Side-chain substitutions in an antibody Fv modelled against RuvA

The target is the Holliday junction branch migration complex subunit RuvA from Alphaproteobacteria.

Target sequence: MITKLTGLVDRKDTNIFVLDVNGVGYLIYASKKTIKKLPAVEQKTSILVEHIFRQDDQMLCGFLTALERDWFRLLVSVQGVGTKVALSILSFLSPDEIADCIVRQDSKQFTQAEGVGTKVAGRITLELKGKIPNEHDFVDGLNKKSESSFSAHNNEKQDAISALSNLGYTKSDANAVVLTLVQQNPKASAQDLIREGLKALSLGRR

Starting Fv, numbered sequentially along each chain: VH: EVQLQQSGPELVKPGASVKVSCKASGYTFSNYVIYWVKQNHGESLEWIAYIIYAVDLPFYNQKFQGKATVTLDKSSSTAFMHLNSLTSEDSAVYYCARKLGAYIFWGQGTLVTVSA VL: QAVVTQESALTTSPGETVTLTCRSSTGAVTEAHLPNWVQEKPDHLFSGLIGVRNKRLPGVPARFSGSLTGDKAVLTITGAQTEDEAIYFCALSYGDTWVFGGGTKLTVL

Here is the predicted structure of the unmutated complex.
């Protein structure tokens, strides 16, 4: 089972790219966001892969992070979400945005992805409720710099959400405010997020 | 179920300091908020401060800034409130309360008497 | 500073329904104020009754309910009992601060 490929970017297209691994070209399907983040043609990169076996075909799906791959696996577990639809969702929404939609039980943003109607969007939010990938699933022994930064950021976010929830706010409201604040200041501490979150929540439905 | 045990009554002189403790018995969770409340002789309640246990982050009523300091000892699951420069106006019953989401559990109170 | 206002005293009889109110000087009471209710019985025995979003604490009788009605937080005791004679405080959040009402002394005759 192929799980990772390291090689030179040979060409890029909208939903696919080719990775040249010691003279072997691998055709890899990916989200548009992943393809945009690939280095230039002839530059070296490592890609996490999911090998999809079909009766008469096989395909490789590529991801820059374990988080993106884990979300792909979760998305395809939902009835009505296949490989193409899952990559379409990941092309439109980041892993953090997908998690936010599920936590808030707000299926509306999923319908903007190609192949996702209101019924499928509702199934995504319902079936994936409480199944958001663990932060430790982002840990890759070969990617310590990215792991360290992301882990610290995610811990501060979770601590702030938990604190606001324990003060009496709903987890939905706490999560929404904290995610907005993290977007405005990605390096905010939990204490900063709590202070700013309290301001936002107290000004809420006056 | 969850019980909060506060330290016993204190009799102190004006200008002295006092430290009130609040310990949770039973299972301990790191995800709660400890409130400190003063009950005056007229039976009115004043919020003094709260501290978010997990991140050791206090918030103070401005009236009690400089008067009260709240701290945690996580190893003993104990919250503390230190009152300094005591006067007769600080004579009251002081409560801790533990808030976890929608629920709040009160301690039994600590009588502080400042006698001239 | 915000002021939280409650009735100073109310009298009821066993079996009657009584309503206690809680107003904010800053405007209508909303869920963002995190309204909650605390009972004080003789000898300074404090216990939570109704938490945020009308959550009864464990062991609180079903006759106690909270709501937001008009501009106020409301505590309703449906079928008051003699043991409900107590002082009832509401508390409201204003972000990083909390303010208690003056308390309502309920007499059950």
């Amino acid at each position: 089972m192929i799980t990772k490929l390291t090689g030179l970017v040979d060409r890029k297209d909208t939903n696919i790219f080719v990775l040249d691994v010691n003279g072997v070209g691998y055709l890899i399907y990916a989200s548009k966001k992943t393809i945009k983040k690939l280095p230039a043609v002839e530059q070296k990169t490592s890609i996490l892969v999911e090998h999809i076996f079909r009766q008469d075909d096989q395909m490789l799906c590529g991801f820059l992070t374990a988080l993106e791959r884990d979300w792909f696996r979760l998305l395809v577990s939902v009835q009505g979400v296949g490989t193409k639809v899952a990559l379409s969702i990941l092309s439109f929404l980041s892993p953090d945005e997908i998690a936010d939609c599920i936590v808030r039980q707000d299926s509306k943003q999923f319908t903007q992805a190609e192949g996702v109607g209101t019924k499928v969007a509702g199934r995504i939010t319902l079936e994936l409720k409480g199944k958001i990938p663990n932060e430790h699933d982002f840990v890759d022994g070969l990617n310590k710099k990215s792991e360290s930064s992301f882990s610290a950021h995610n811990n501060e976010k979770q601590d702030a959400i938990s604190a606001l929830s324990n003060l009496g706010y709903t987890k939905s409201d706490a999560n929404a405010v904290v995610l907005t604040l993290v977007q405005q200041n990605p390096k905010a501490s939990a204490q900063d997020l709590i202070r700013e979150g309290l301001k936002a929540l107290s000004l809420g439905r006056r | 179920e969850v019980q909060l045990q506060q330290s016993g009554p204190e009799l102190v002189k004006p200008g002295a300091s006092v430290k009130v403790s609040c310990k949770a018995s039973g299972y301990t969770f790191s995800n709660y908020v400890i409130y400190w409340v003063k009950q005056n002789h007229g039976e009115s309640l004043e919020w003094i401060a709260y501290i978010i246990y997990a991140v050791d982050l206090p918030f103070y009523n401005q009236k009690f800034q400089g008067k009260a300091t709240v701290t945690l000892d996580k190893s003993s699951s104990t919250a503390f409130m230190h009152l300094n420069s005591l006067t007769s106006e600080d004579s009251a019953v002081y409560y801790c309360a533990r808030k976890l989401g929608a629920y709040i559990f009160w301690g039994q109170g600590t009588l502080v008497t400042v006698s001239a | 500073q915000a002021v939280v206002t409650q009735e100073s005293a109310l009298t009821t009889s066993p079996g009657e329904t009584v309503t206690l109110t809680c107003r904010s000087s800053t405007g209508a009471v909303t869920e963002a104020h995190l309204p909650n209710w605390v009972q004080e019985k003789p000898d300074h025995l404090f216990s939570g009754l109704i938490g945020v979003r009308n959550k009864r604490l464990p062991g609180v009788p079903a006759r106690f309910s909270g709501s937001l009605t008009g501009d106020k937080a409301v505590l309703t005791i449906t079928g008051a009992q003699t043991e409900d004679e107590a002082i009832y405080f509401c508390a409201l959040s204003y972000g990083d601060t909390w303010v208690f009402g003056g308390g309502t002394k309920l007499t059950v005759l």

Every structure and every effect on binding described here comes from computation rather than experiment.

The first mutant, VH G101S/VL Y94F, seems to leave predicted affinity about where it is in the starting design, our initial baseline. Gly101, in CDR-H3, forms a main-chain hydrogen bond with the backbone of target Asn166. Serine lacks this bond and only brushes target Ser165, Asn166 and Gly168. In CDR-L3, removing the hydroxyl of Tyr94 ends a marginal contact with target Ser202. The Fv shifts, and VL Thr30 stops packing against target Arg205. These losses appear to be tolerated, but neither substitution is kept.

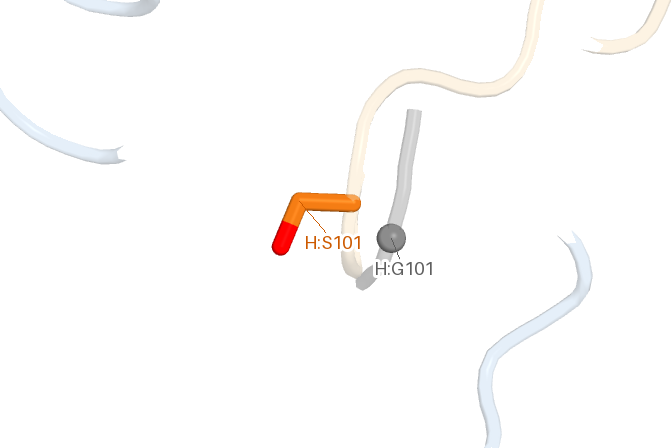
VH G101S, with no target residue near enough to draw; in the close-ups, old side chains are gray, new ones orange and target residues blue. In every panel, a dashed line is a polar contact in that particular model; the text goes by what most predictions agree on, which may be fewer bonds.

Modelling VL G95D against the target places it below the baseline. Gly95 of CDR-L3 lies just within reach of target Tyr169, Leu198 and Ser202. Aspartate gains a hydrogen bond to Ser202, but the Fv moves, parting VH Ile52 from target Ile194 and VL Thr30 from target Arg205. One hydrogen bond probably cannot pay for bringing a carboxylate into these partly nonpolar surroundings and disturbing the packing elsewhere. Glycine stays.

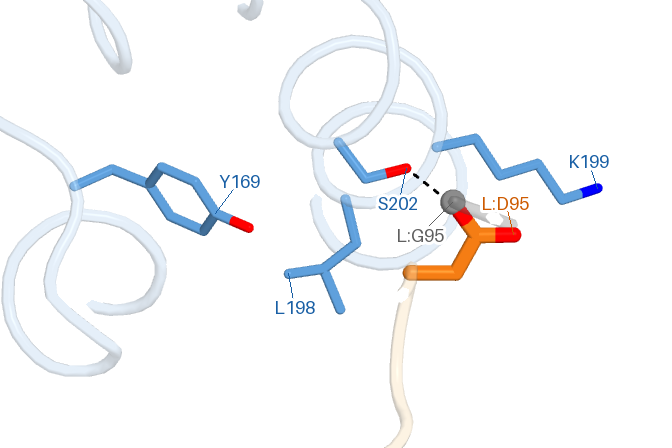
VL G95D beside target Tyr169, Leu198, Lys199 and Ser202.

With VH Y35T, the modelled complex remains about as stable as before. Tyr35 of CDR-H1 only grazes target Leu167, and the smaller threonine makes no lasting contact. The pose adjusts, again at the expense of the packing between VL Thr30 and target Arg205. The aromatic ring seems to contribute little to the interface, and the baseline is unchanged.

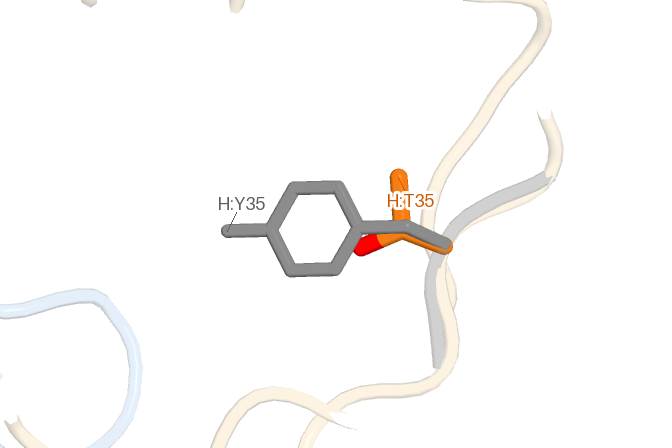
VH Y35T, with no target residue close enough to appear.

The predicted effect of VL V52R/G95D is weaker binding. In the baseline, Val52 of CDR-L2 rests against Gly168 in a target loop, and VL Gly95 lies near the target helix bearing Leu198 and Ser202. The mutant yields no reliable pose, so its contacts cannot be described and the explanation is uncertain. Since G95D is unfavorable by itself, the result says little about arginine at VL position 52. Both substitutions are dropped.

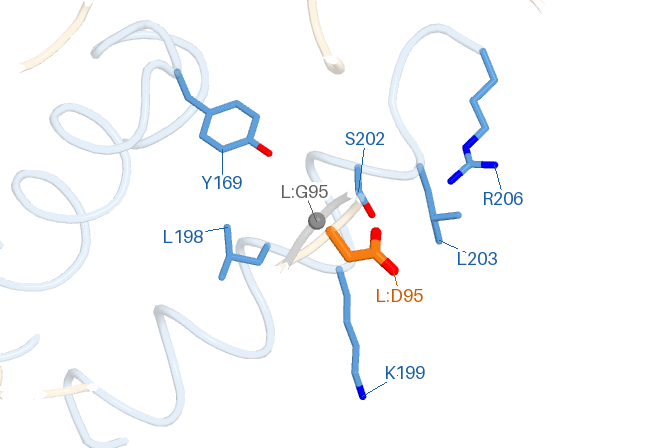
VL G95D laid onto the baseline pose, near target Tyr169, Leu198, Lys199 and Ser202.

The VL W98V mutant is predicted to bind more tightly than the baseline. Neither tryptophan nor valine at this CDR-L3 position touches the target consistently, so direct contacts do not explain the gain. The pose does shift, and removing a bulky indole may let the neighboring loops settle differently, although this is conjecture. The mutant becomes the new baseline.

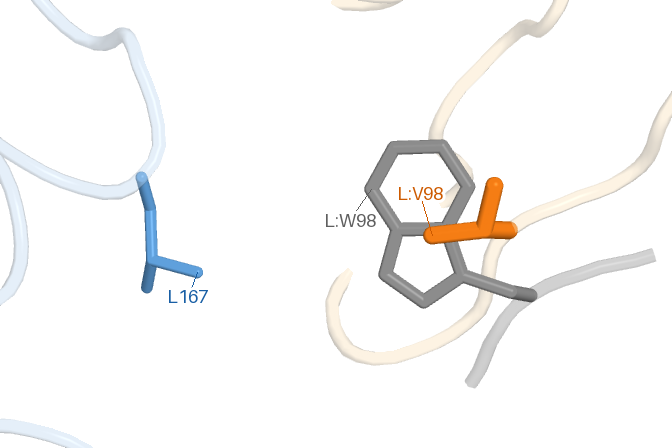
VL W98V, with target Leu167 nearby.

VH L57H/VL V52A appears to diminish predicted affinity. Leu57 of CDR-H2 packs against Gln191 and Ile194 on a target helix. Histidine keeps the Gln191 contact and adds a hydrogen bond to target Arg195, but gives up Ile194. In VL, alanine still rests on target Gly168, as valine does. Trading hydrophobic packing for a polar bond is a plausible cause, though the two substitutions cannot be separated. Neither is retained.

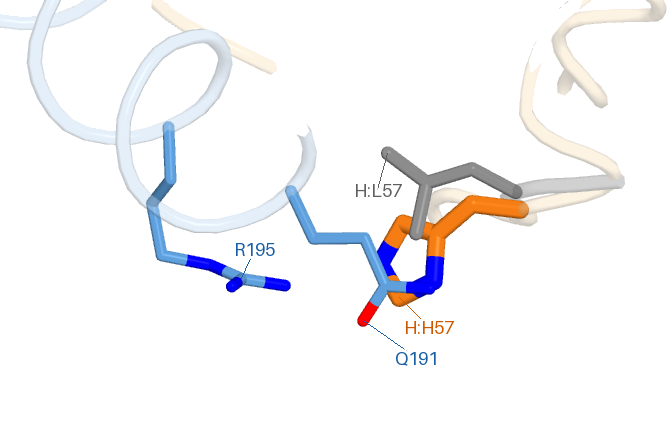
VH L57H with target Gln191 and Arg195.

In the calculations, VH F59L comes out about level with the baseline. Phe59, also in CDR-H2, lies across target Ile194, Arg195 and Leu198. Leucine reaches only the last two, and only lightly, in a shifted pose. It is still a sizeable nonpolar side chain, which may be why the thinner packing costs so little. With no clear gain, phenylalanine remains.

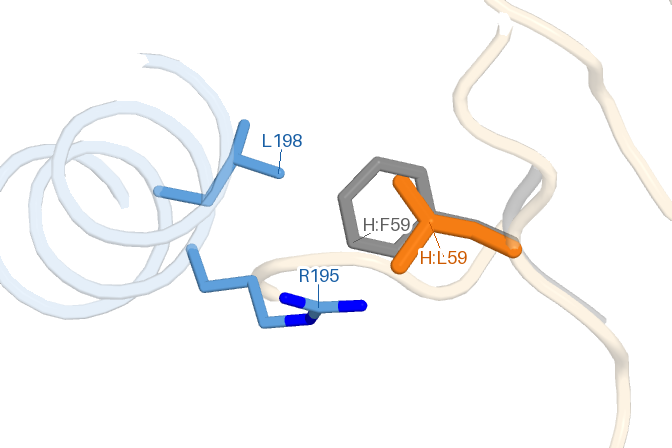
VH F59L with target Arg195 and Leu198.

Owing to VH L100Y/VL L34M, the modelled complex weakens. Leu100 of CDR-H3 grazes target Asn166, and tyrosine adds only glancing contacts with target Ile132 and Pro133. Leu34 of CDR-L1 packs on target Gly168 and Tyr169, and methionine extends this to Leu167. As the Fv shifts, VL Pro58 also meets target Arg104. The added contacts do not explain the decline, and they show that touching more of the target need not improve a design. The pair is discarded.

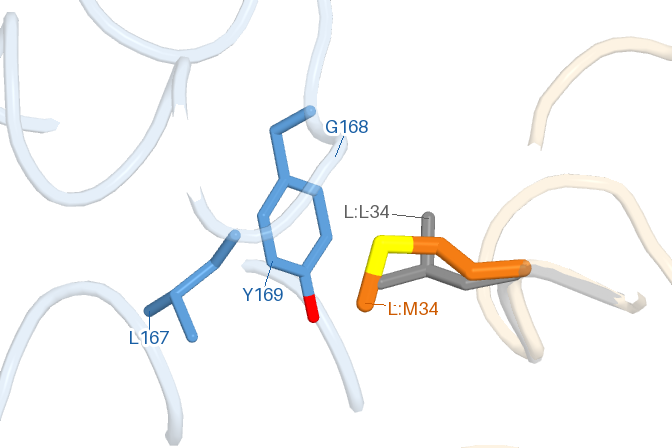
VL L34M with target Leu167, Gly168 and Tyr169.

The expected effect of VH F59H is that binding gets weaker. Histidine holds none of the contacts that Phe59 makes with target Ile194, Arg195 and Leu198, and in the shifted pose VH Leu57 loses target Ile194 as well. Leucine is tolerated here whereas the polar imidazole is unfavorable, which suggests that hydrophobicity matters more than having a ring. Phe59 is kept.

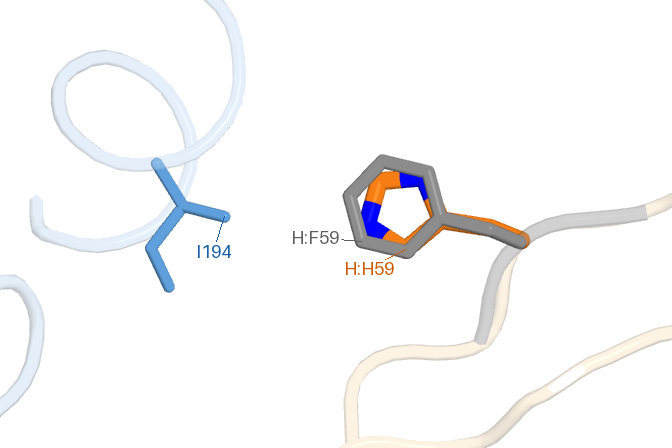
VH F59H near target Ile194.

The VH L57D mutant is predicted to bind far less tightly than the baseline. The packing of Leu57 on target Gln191 and Ile194 disappears, aspartate finds no steady partner, and the Fv adopts a different pose. A short, charged side chain cannot cover an isoleucine as leucine does, and it is costly to strip of water. Like the mutant carrying histidine here, this one points to a need for a hydrophobic residue, and it is rejected.

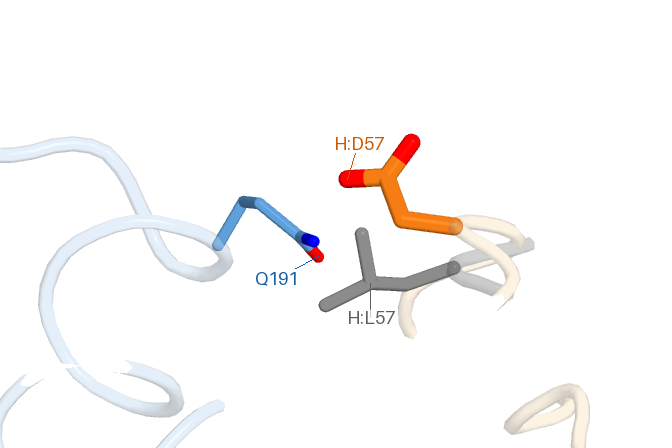
VH L57D near target Gln191.

VH I52M/VL D96M seems to lower predicted affinity. Ile52 of CDR-H2 packs against target Ala163 and Ile194, and methionine keeps both while adding Leu167. In CDR-L3, Asp96 only skims target Leu198, whereas methionine packs against it. These contacts look favorable and do not account for the result. Ordering two flexible side chains may carry a cost, or the shifted pose may fit less well. The baseline stands.

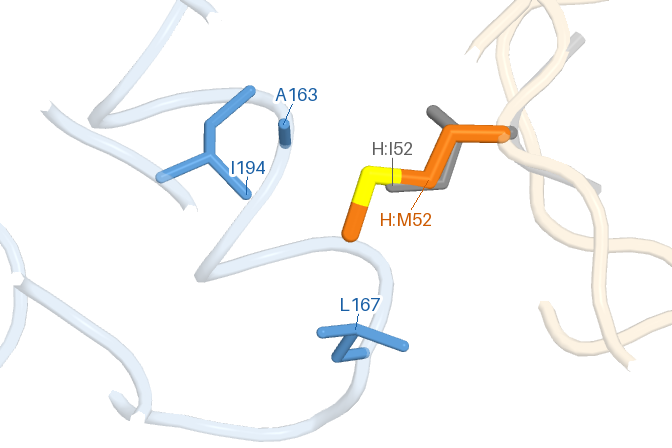
VH I52M with target Ala163, Leu167 and Ile194.

Modelling places VH G101R/VL A32R above the baseline. VH Arg101 preserves the main-chain hydrogen bond that glycine makes with target Asn166. The larger change in contacts is in CDR-L1, where Ala32 has only fleeting contact with target Tyr169, Leu201 and Arg205. Arginine there forms a salt bridge with target Asp173, packs against Leu201 and Arg205, and hydrogen-bonds to the backbone of Gly204. Its long stem and charged tip seem well suited to this mixed surface, but neither arginine is tested alone, so the credit belongs to the pair. Both join VL Val98 in the new baseline.

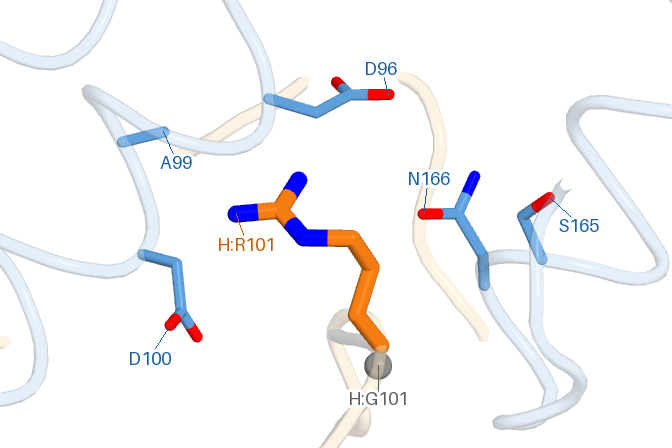
VH G101R with target Asp96, Ala99, Asp100, Ser165 and Asn166.

As a result of VH V55H, the predicted complex weakens. Val55 of CDR-H2 packs on target Ile194 and hydrogen-bonds to target Gln191 through the backbone. Histidine keeps both interactions and also touches target Asp159, so no lost contact explains the decline. A larger, more polar ring may simply fit less well beside Ile194 than a compact valine. The substitution is not carried forward.

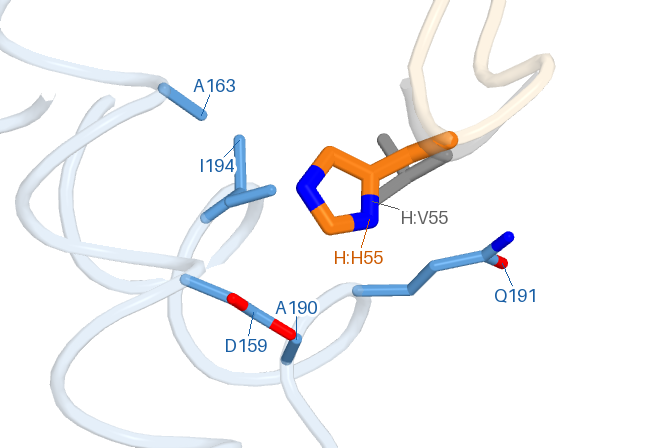
VH V55H with target Asp159, Ala163, Gln191 and Ile194.

The computed effect of VH L57G/F59P is much weaker binding. Both hydrophobic side chains lose their hold on the target helix: Gly57 offers only a backbone hydrogen bond to Gln191, and Pro59 makes no stable contact. As the Fv moves, the backbone bonds made by VH Val55 and Arg101 break, and VH Ile52 exchanges target Ala163 for Ile194. New contacts from VH Leu100 and Arg101 to target Val103 and Ala99, respectively, apparently cannot compensate. Glycine and proline may also alter the shape of CDR-H2. Leu57 and Phe59 remain.

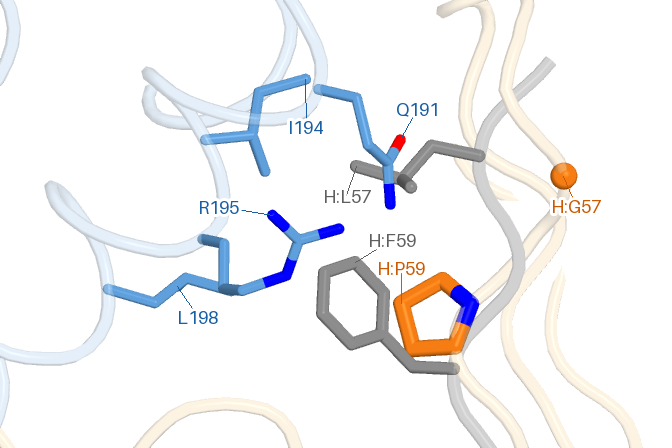
VH L57G/F59P facing target Gln191, Ile194, Arg195 and Leu198.

The VH A54K/I104D mutant is expected to bind more tightly than the baseline. Ala54 of CDR-H2 has no steady contact, whereas lysine is long enough to form a salt bridge with target Asp159. In CDR-H3, Ile104 likewise makes no steady contact, and aspartate just reaches target Arg104. In the adjusted pose, VH Ile52 packs on target Ile194 and VH Arg101 on target Asn166 and Gly168, while VH Val33 leaves target Asn166 and VL Arg32 leaves target Leu201. Complementary charge is a reasonable explanation, though the share of each substitution is unknown. Both are kept.

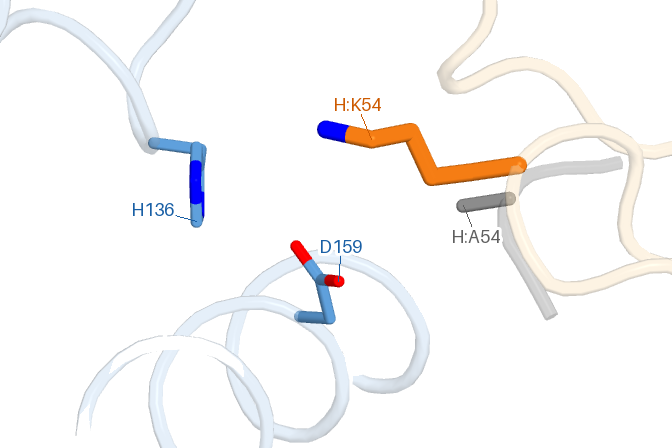
VH A54K with target His136 and Asp159.

The best design therefore carries VH A54K/G101R/I104D and VL A32R/W98V. It is predicted to bind far better than the starting Fv, with moderate confidence in the modelled interface.

Final Fv: VH: EVQLQQSGPELVKPGASVKVSCKASGYTFSNYVIYWVKQNHGESLEWIAYIIYKVDLPFYNQKFQGKATVTLDKSSSTAFMHLNSLTSEDSAVYYCARKLRAYDFWGQGTLVTVSA VL: QAVVTQESALTTSPGETVTLTCRSSTGAVTERHLPNWVQEKPDHLFSGLIGVRNKRLPGVPARFSGSLTGDKAVLTITGAQTEDEAIYFCALSYGDTVVFGGGTKLTVL

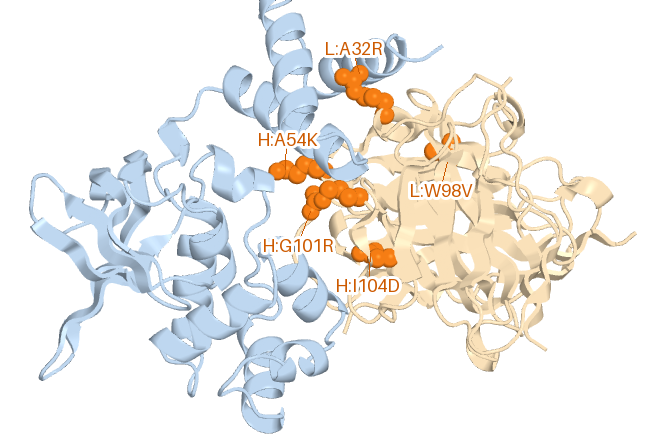
The final complex, with RuvA in pale blue, the Fv in pale orange and the substituted side chains as orange spheres.

For this target, the predictions favor a hydrophobic CDR-H2 surface against target Ala163, Ile194 and Leu198. That means isoleucine at VH 52, a compact valine at VH 55, leucine at VH 57, and phenylalanine or leucine at VH 59. Next to this patch, target Asn166, Leu167 and Gly168 accept or share backbone hydrogen bonds with VH Asn31, Lys99 and Arg101 and VL Arg53, while VH Val33 and Tyr50 and VL Leu34 and Val52 supply packing.

Beyond this core, the models favor long, positively charged side chains at VH 54 and VL 32 that reach target Asp159 and Asp173, although each is tested only alongside a second substitution. They also prefer valine to tryptophan at VL 98. They disfavor aspartate at VH 57 or VL 95, histidine at VH 55 or 59, and the joint loss of the large nonpolar side chains at VH 57 and 59. An extra contact or hydrogen bond is not enough to predict a gain, particularly when it displaces packing on target Ile194.